Researcher: This site on the nucleoside diphosphate kinase regulator from Solimonas mixes charged side chains, small hydrophobic patches and exposed strand backbone. How can an antibody Fv satisfy all three?

The target sequence is: MSRALRPAPPLLIERGQYERLRAVALAALDALPELAGTLLDEIERATLVGADALPADVVALGRAVRYQDEASGAIRSVRVVLPHEADPATQRISVLTPVGAALIGLREAQRMPWTLNGETRVLSVLRVGELS

The starting Fv is: VH: QVQLQQSGPGLVKPSQTLSLTCGISGDSISSSSAFWNWLRQSPSRGLEWLGRTRLDKSVTNDYAVSMKSRITINPDTSRNQFSLQLNSVTPEDTAVYYCARIPLLGGLPSRPLEVVWGRGTLVTVSS VL: QSVLTQPPSASGTPGQRVTISCSGSSSNIGANAVNWYQQVPGKPPKLLIYYDDERASGVSDRFSGSKSGTSASLAISGLQSEDEADYYCEAYDDSLKGGVFGGGTKLTVL

The two are predicted to dock like this:
Amino acid sequence: MSRALRPAPPLLIERGQYERLRAVALAALDALPELAGTLLDEIERATLVGADALPADVVALGRAVRYQDEASGAIRSVRVVLPHEADPATQRISVLTPVGAALIGLREAQRMPWTLNGETRVLSVLRVGELS
Amino acid sequence: QVQLQQSGPGLVKPSQTLSLTCGISGDSISSSSAFWNWLRQSPSRGLEWLGRTRLDKSVTNDYAVSMKSRITINPDTSRNQFSLQLNSVTPEDTAVYYCARIPLLGGLPSRPLEVVWGRGTLVTVSS
Amino acid sequence: QSVLTQPPSASGTPGQRVTISCSGSSSNIGANAVNWYQQVPGKPPKLLIYYDDERASGVSDRFSGSKSGTSASLAISGLQSEDEADYYCEAYDDSLKGGVFGGGTKLTVL
């Protein structure tokens, strides 16, 4: 049995985005079983909301997000996107990456444990939405 | 209100160890909510980050690549302070040394950012 | 040699707008937030701007920051004599795993 040191934060996902996230995670199970499985577990525990009910401060596909990696203190700005839309030059990261999977559905001020190269780290959502 | 008090000798001979201490009031070195940094500044080299420490269940230290072979930063929870030791100094290590608190920002977006610097300690490395 | 590149000096007259540039790379400014510090002679640096464009507590709205690609800029509008100081940019560098600074810009108010 797993005893998490802190509960996973609650997630909010728009229903149409949930369906797309589930599809890409299922398609990736053979190639990326641990990451795709983690993403599936996260989105299946999420509270689903209608298209116009997703709060603006929730990380969603296509929204800008500023986050901090608490291990390094580094602060980064990205957009989480579907895998085929990823573009590092414009800071668009796939949801099928450790950071992308960890960010989706989180709200401003939430902290999320995530794993990078076997190391558990914490990221913090600082701001969601267009950056000035 | 967080404040940092630096102490240590201002004159060190070449080949010896430079040793400085930064006392903390208004926060705890044991808090995982900040990095505790050492930096230095000289006219020829400008402002340089030397390294940092953070306690999050265990001590994590990061050192600048250029300093890694000579530097040690130690937190002291019983005295609520952290130290800098720089071995084998040369006159090129003459600088004003600063300690600084750099907070992590997560969890409370309305929480004020308290980036705090010590007042600086001039350390001269000379025979 | 500083990792981030700033002009060594800048100048303006009271009331003018001055900008100070900071040039870096994809491993620092291109990936990570930029901070700006003001340093008055004889004092430690003081945080001015963080997150590329957010003002620290108590900092006048005459100061603003921006970032594009691997370059950042600090702007000071309505220049005043008390703005005469050294200004440093700083960012985390993913390759060096630590903070990197510009060489500083000495701002003179004429």

Modeller: All structures and binding effects here are computed predictions, not laboratory measurements. H: and L: mark the binder's heavy and light chains, each numbered sequentially, and unprefixed residues are the target's. Each variant is built on and compared with the current lead, initially the starting Fv.

Researcher: What does H:p.Leu104Asn/L:p.Tyr92Arg do?

Modeller: It underperforms badly in silico. In the lead, H:Leu104 in CDR-H3 rests against Gln68 and Glu70, while L:Tyr92 in CDR-L3 covers Ser72 and Ala74. More polar replacements may spoil that packing, but the variant has no reliable placement, and neither swap can be blamed alone.

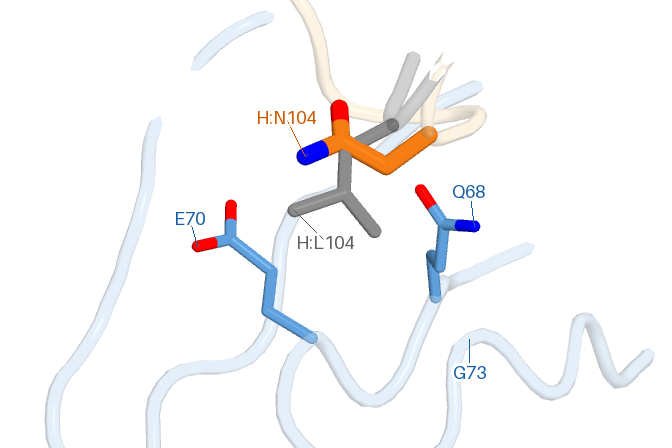
H:p.Leu104Asn is overlaid on the earlier pose, with the old side chain gray, the new one orange, and target Gln68, Glu70 and Gly73 blue. Here and below, any dashes link polar atoms that lie close in one sampled model; only those that persist from model to model count as bonds in the text.

Researcher: And L:p.Asp94Phe?

Modeller: This underperforms by a wide margin in silico. L:Asp94 in CDR-L3 forms a salt bridge with Arg76, which an uncharged ring cannot do. That loss is a plausible cause, though the new pose is too uncertain to read.

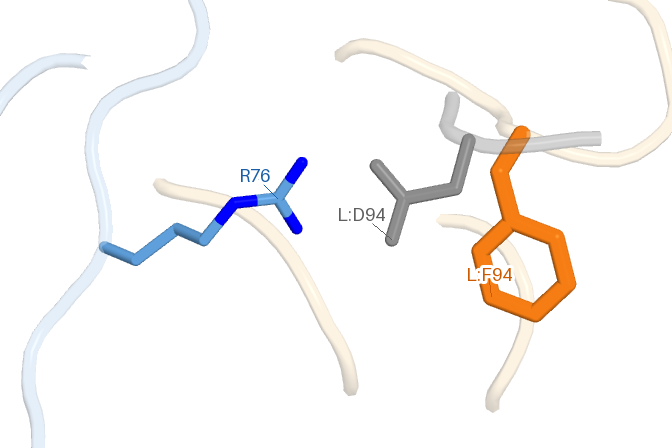
L:p.Asp94Phe is overlaid on the earlier pose beside target Arg76.

Researcher: What about H:p.Leu104Phe?

Modeller: In silico, it underperforms severely. Leucine's fit against Gln68 and Glu70 gives way to an uncertain complex. Both side chains are hydrophobic, so size or shape probably matters here.

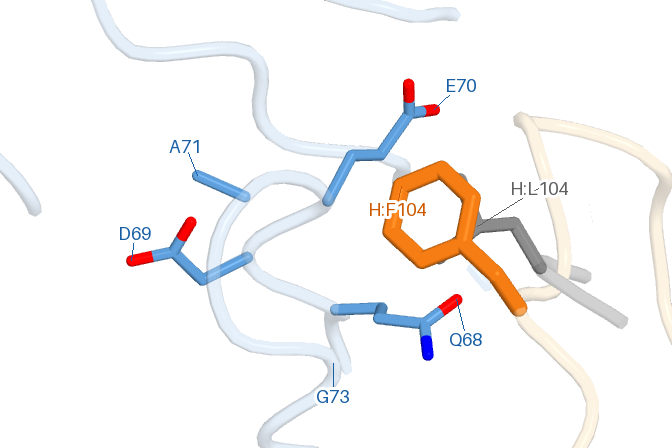
H:p.Leu104Phe appears with target Gln68, Glu70 and Gly73.

Researcher: How does H:p.Ser32Asp/L:p.Asp53Asn fare?

Modeller: It outperforms in silico and becomes the current lead. In CDR-L2, L:Asp53 only grazes Arg66 and Ser132, whereas asparagine, whose amide can donate as well as accept, hydrogen-bonds to Ser132. In CDR-H1, H:Ser32 has no stable partner, and aspartate brings a like charge near Glu70. The backbone hydrogen bond between L:Tyr51 and Arg66 also disappears. The new bond may outweigh these apparent costs, but the swaps' effects cannot be separated.

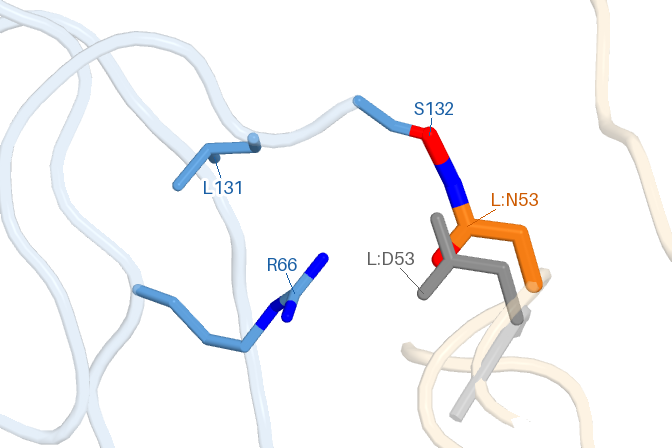
L:p.Asp53Asn is shown with target Arg66, Leu131 and Ser132.

Researcher: What happens with L:p.Ala31Gly?

Modeller: It performs about level in silico and is not kept. L:Ala31 in CDR-L1 brushes Ile75 and Arg76, and glycine does likewise while just reaching Gln91. The methyl group seems to contribute little.

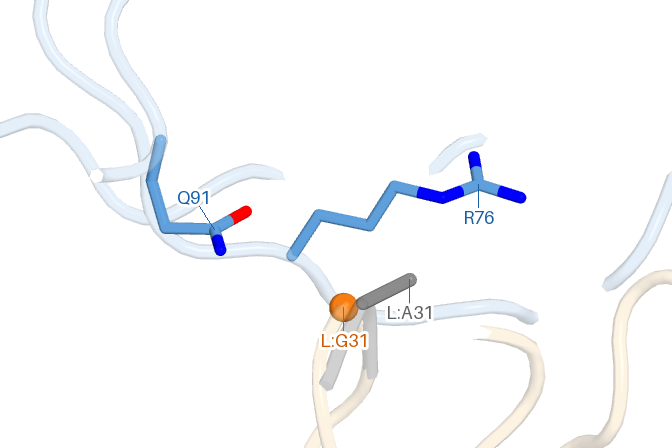
L:p.Ala31Gly appears beside target Arg76 and Gln91.

Researcher: And H:p.Phe35Tyr/H:p.Arg54Tyr?

Modeller: The pair underperforms heavily in silico. H:Phe35 in CDR-H1 lies against Ser72 and Gly73, and H:Arg54 in CDR-H2 holds Glu70 through a salt bridge and a hydrogen bond to its backbone. No dependable pose emerges with the tyrosines. Losing the positive charge could be responsible, as could crowding by the hydroxyl on H:Tyr35.

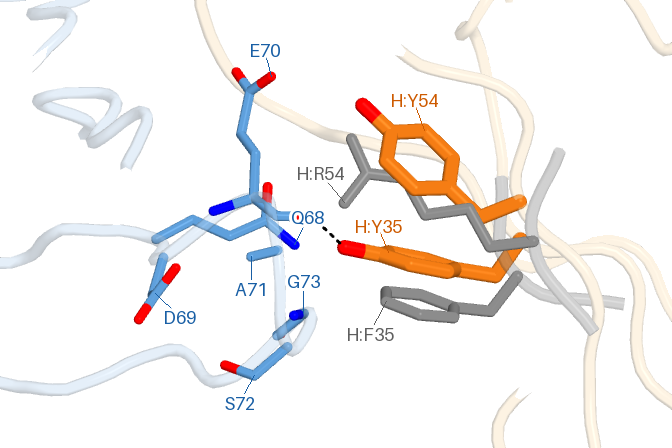
H:p.Phe35Tyr/H:p.Arg54Tyr is shown with the target stretch from Gln68 to Gly73.

Researcher: What does H:p.Gly107Asn do?

Modeller: The result in silico is roughly a tie, so the lead stays. H:Gly107 in CDR-H3 skims Ala109 and Arg111, while asparagine settles against Ala109. The side chain apparently fits without adding predicted affinity.

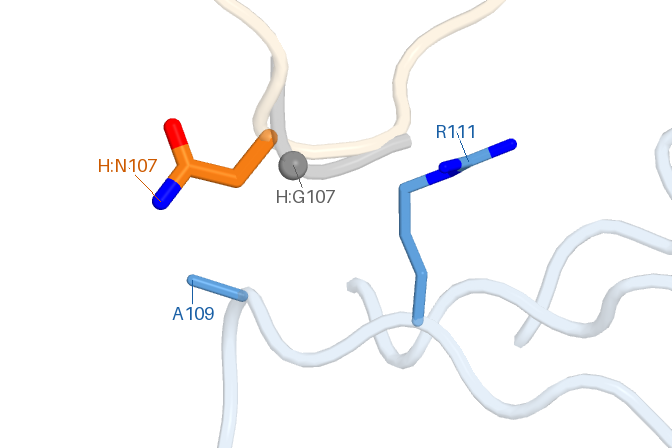
H:p.Gly107Asn appears with target Ala109 and Arg111.

Researcher: How about H:p.Leu104Glu/H:p.Gly106Pro?

Modeller: It underperforms in silico, and the binder sits differently. H:Leu104's packing against Glu70 is replaced by faint glutamate contacts with Ala86 and Pro88. H:Gly106 lightly touches Gln68, Glu70, Arg111 and Ser124, whereas proline only grazes Arg76. Repulsion from Glu70, or proline's restricted backbone, may disfavor the earlier arrangement.

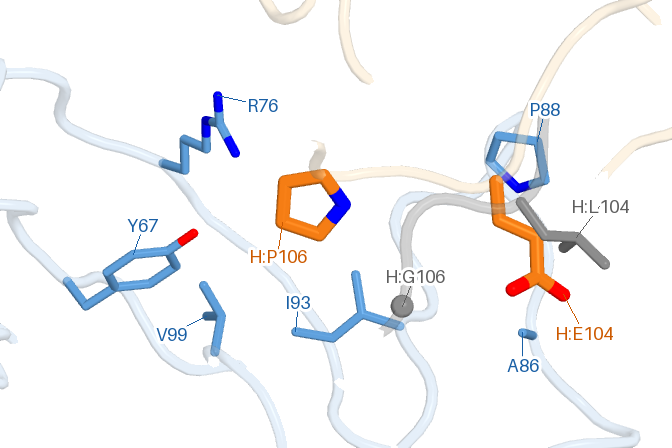
H:p.Leu104Glu/H:p.Gly106Pro is shown near target Arg76, Ala86 and Pro88, with the old binder overlaid on the new pose.

Researcher: And H:p.Arg52Leu/H:p.Leu105Phe?

Modeller: This variant greatly underperforms in silico. In the lead, H:Arg52 in CDR-H2 hydrogen-bonds to the Ser72 backbone, and H:Leu105 in CDR-H3 makes a backbone hydrogen bond with Gln68 while leaning on Leu126. A leucine side chain cannot replace arginine's bond, and phenylalanine adds bulk. Either could matter, but there is no trustworthy pose to inspect.

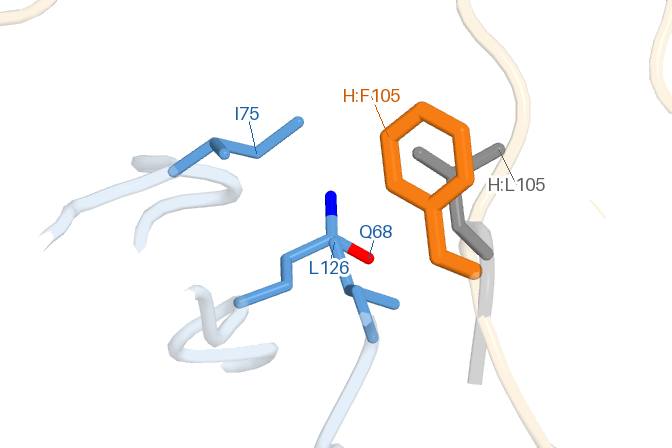
H:p.Leu105Phe is overlaid on the earlier pose with target Gln68, Ile75 and Leu126.

Researcher: What comes of L:p.Tyr51Leu?

Modeller: It outperforms in silico and is carried forward. Like tyrosine, leucine at this CDR-L2 position nestles against Arg66 and Ile75. The gains lie elsewhere: L:Asp52 forms a salt bridge with Arg66, and H:Leu105 reaches Ile75. The smaller side chain probably lets its neighbors settle more favorably.

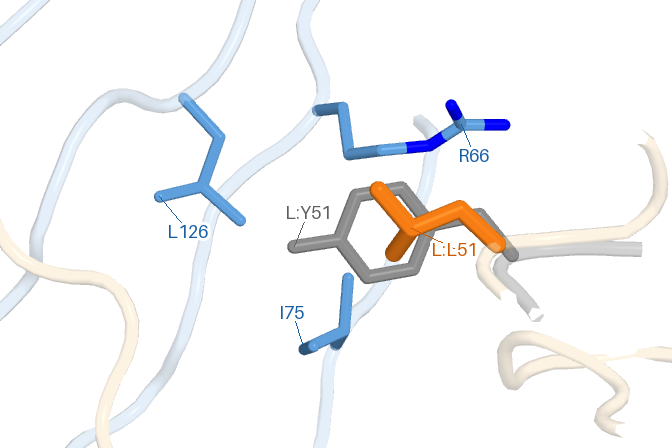
L:p.Tyr51Leu appears with target Arg66, Ile75 and Leu126.

Researcher: What about L:p.Tyr92Gly?

Modeller: That swap underperforms in silico. Removing the ring forfeits its contact with Ser72 and Ala74. H:Leu105 also leaves Ile75, and H:Arg111 loses its Glu70 salt bridge, though it escapes the like charge of target Arg111. H:Asp32 gains a salt bridge and backbone hydrogen bond with Arg3, which now lies near the positive H:Arg54. These exchanges apparently cannot repay the lost packing.

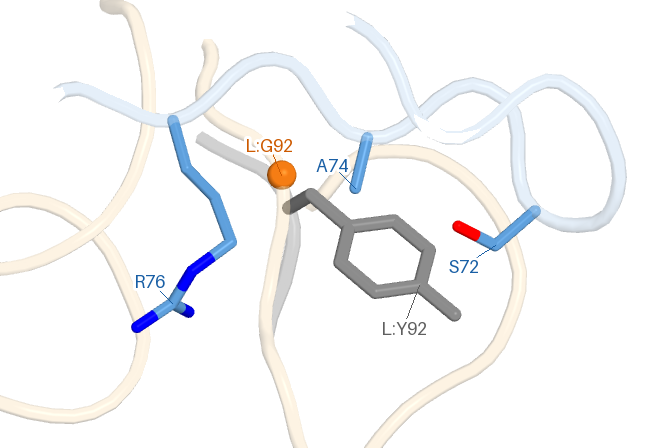
L:p.Tyr92Gly is shown with target Ser72, Ala74 and Arg76.

Researcher: And H:p.Leu105Phe by itself?

Modeller: It underperforms sharply in silico. Phenylalanine keeps the Gln68 bond and Ile75 contact but loses Leu126. H:Arg54 gives up its packing and salt bridge with Glu70, and L:Asn53 its bond to Ser132. Although H:Leu104 gains Gln68 and L:Glu54 pairs with Arg127, the ring seems to unsettle the wider interface.

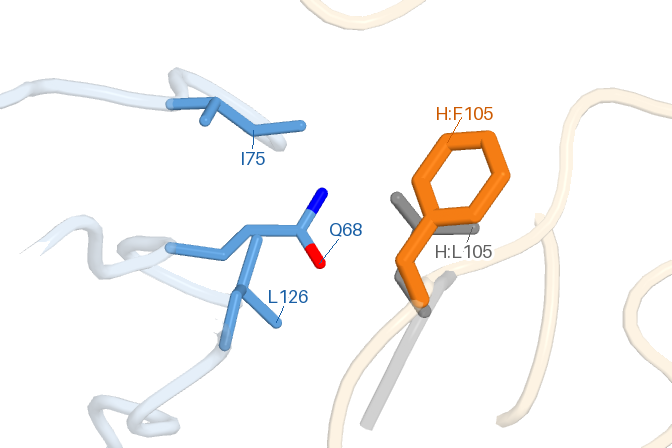
H:p.Leu105Phe appears among target Gln68, Ile75 and Leu126.

Researcher: How does H:p.Gly106Ser/L:p.Leu51Tyr compare?

Modeller: In silico, it underperforms the lead. Serine, like glycine, makes only glancing contacts, and the restored tyrosine still meets Arg66 and Ile75. L:Glu54 gains a salt bridge with Arg66, but H:Leu105 leaves Ile75, and Glu70 loses its H:Arg54 packing and H:Arg111 salt bridge. Undoing the earlier leucine swap probably contributes, while serine's share is unknown.

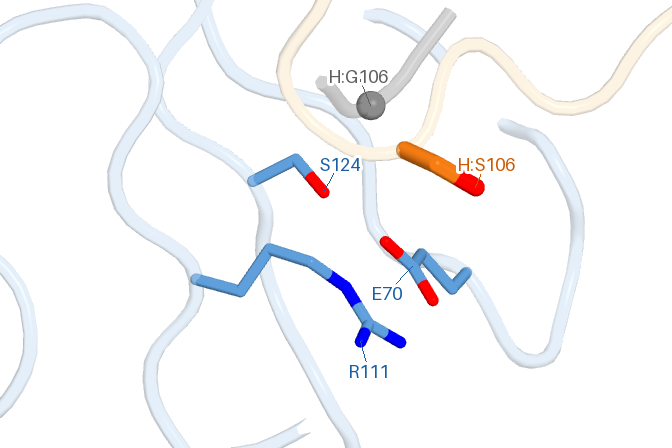
H:p.Gly106Ser is shown with target Glu70, Arg111 and Ser124.

Researcher: What does H:p.Phe35Ser/L:p.Tyr92Trp do?

Modeller: It underperforms by a long way in silico. The original rings together cover Ser72, Gly73 and Ala74. Removing one and enlarging the other may ruin that fit, though the variant cannot be placed with confidence.

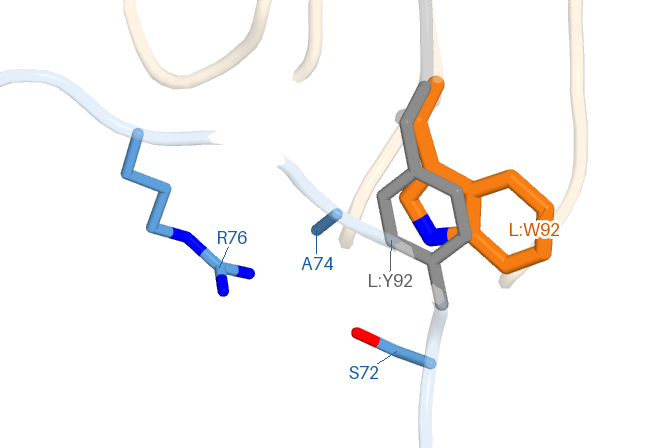
L:p.Tyr92Trp is overlaid on the earlier pose near target Ser72, Ala74 and Arg76.

Researcher: And H:p.Leu105Gly/H:p.Ser110Asn?

Modeller: This outperforms in silico and becomes the current lead. Glycine surrenders leucine's contacts with Ile75 and Leu126 but keeps the backbone bond with Gln68. The pose shifts: H:Leu108 now lies against Ala109 and Leu126, and H:Gly107 gains a backbone hydrogen bond with Arg127. H:Arg54 stops packing against Glu70, and H:Arg111 loses both its Glu70 salt bridge and its closeness to target Arg111. Glycine may let CDR-H3 reseat itself. Neither H:Ser110 nor its replacement holds a steady contact, but that swap could also shape the loop, so the credit belongs to the pair.

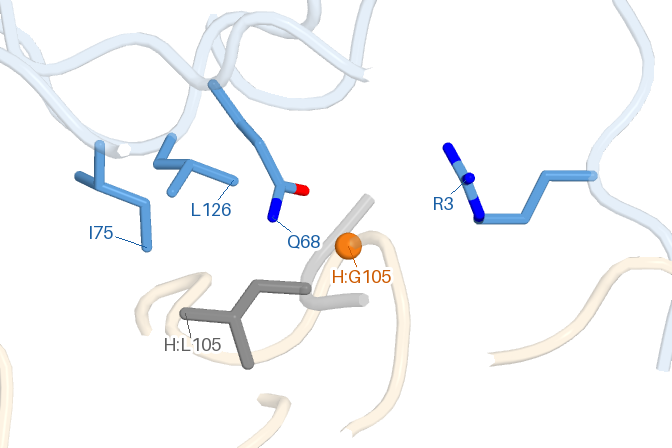
H:p.Leu105Gly appears with target Arg3, Gln68, Ile75 and Leu126.

Researcher: What about H:p.Leu113Tyr?

Modeller: It underperforms in silico. H:Leu113 in CDR-H3 has no lasting target contact, and tyrosine merely brushes Ile75. H:Arg111 gains contact with Arg3, but Arg127 loses its bond to H:Gly107 and its packing with H:Pro109. The larger residue may disturb the loop indirectly.

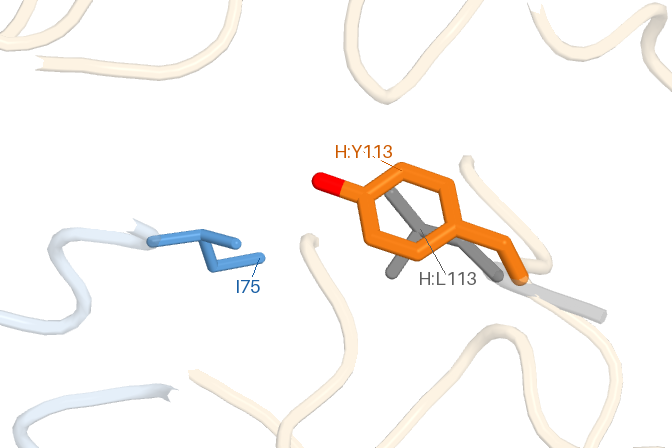
H:p.Leu113Tyr is shown beside target Ile75.

Researcher: Which design comes out best overall?

Modeller: The one carrying H:p.Ser32Asp/H:p.Leu105Gly/H:p.Ser110Asn/L:p.Tyr51Leu/L:p.Asp53Asn. It far outperforms the start in silico, with a confidently predicted interface.

Its sequence is: VH: QVQLQQSGPGLVKPSQTLSLTCGISGDSISSDSAFWNWLRQSPSRGLEWLGRTRLDKSVTNDYAVSMKSRITINPDTSRNQFSLQLNSVTPEDTAVYYCARIPLGGGLPNRPLEVVWGRGTLVTVSS VL: QSVLTQPPSASGTPGQRVTISCSGSSSNIGANAVNWYQQVPGKPPKLLIYLDNERASGVSDRFSGSKSGTSASLAISGLQSEDEADYYCEAYDDSLKGGVFGGGTKLTVL

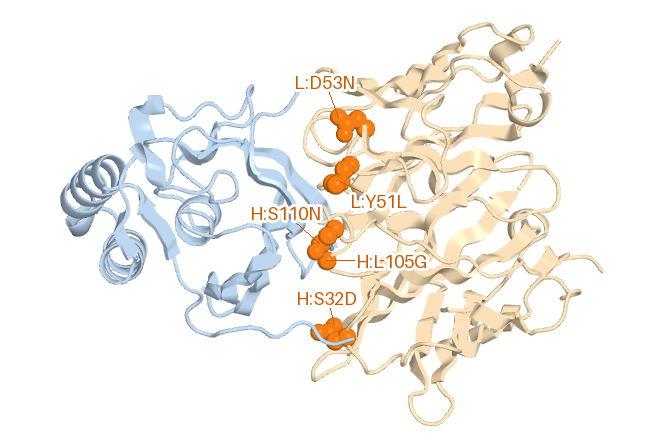
The final complex shows the target in pale blue and the binder in pale orange, with side chains that differ from the start as orange spheres.

Researcher: So what does this target want from a binder?

Modeller: The predictions favor acidic side chains facing its arginines: L:Asp94 at Arg76, L:Asp52 at Arg66 and L:Glu54 at Arg127. From Glu70 to Ala74, they favor hydrogen-bonding arginines, H:Arg52 and H:Arg54, alongside the rings of H:Phe35 and L:Tyr92 and the aliphatic H:Leu104, although several of these are never changed alone.

Leucines suit the hydrophobic patches, with L:Leu51 on Ile75 and H:Leu108 on Ala109 and Leu126. Small residues supply backbone hydrogen bonds: H:Gly105 with Gln68, H:Gly107 with Arg127, L:Ala33 with Ile75 and L:Gly30 with Gln91. Nearby, the polar L:Asn32 bonds to Arg76.

For predicted binding, avoid aromatic bulk at H:104, H:105, H:113 and L:51, and avoid removing the charge of L:Asp94 or the ring of L:Tyr92. Polar residues at H:104 also look unfavorable, though that evidence comes only from paired swaps.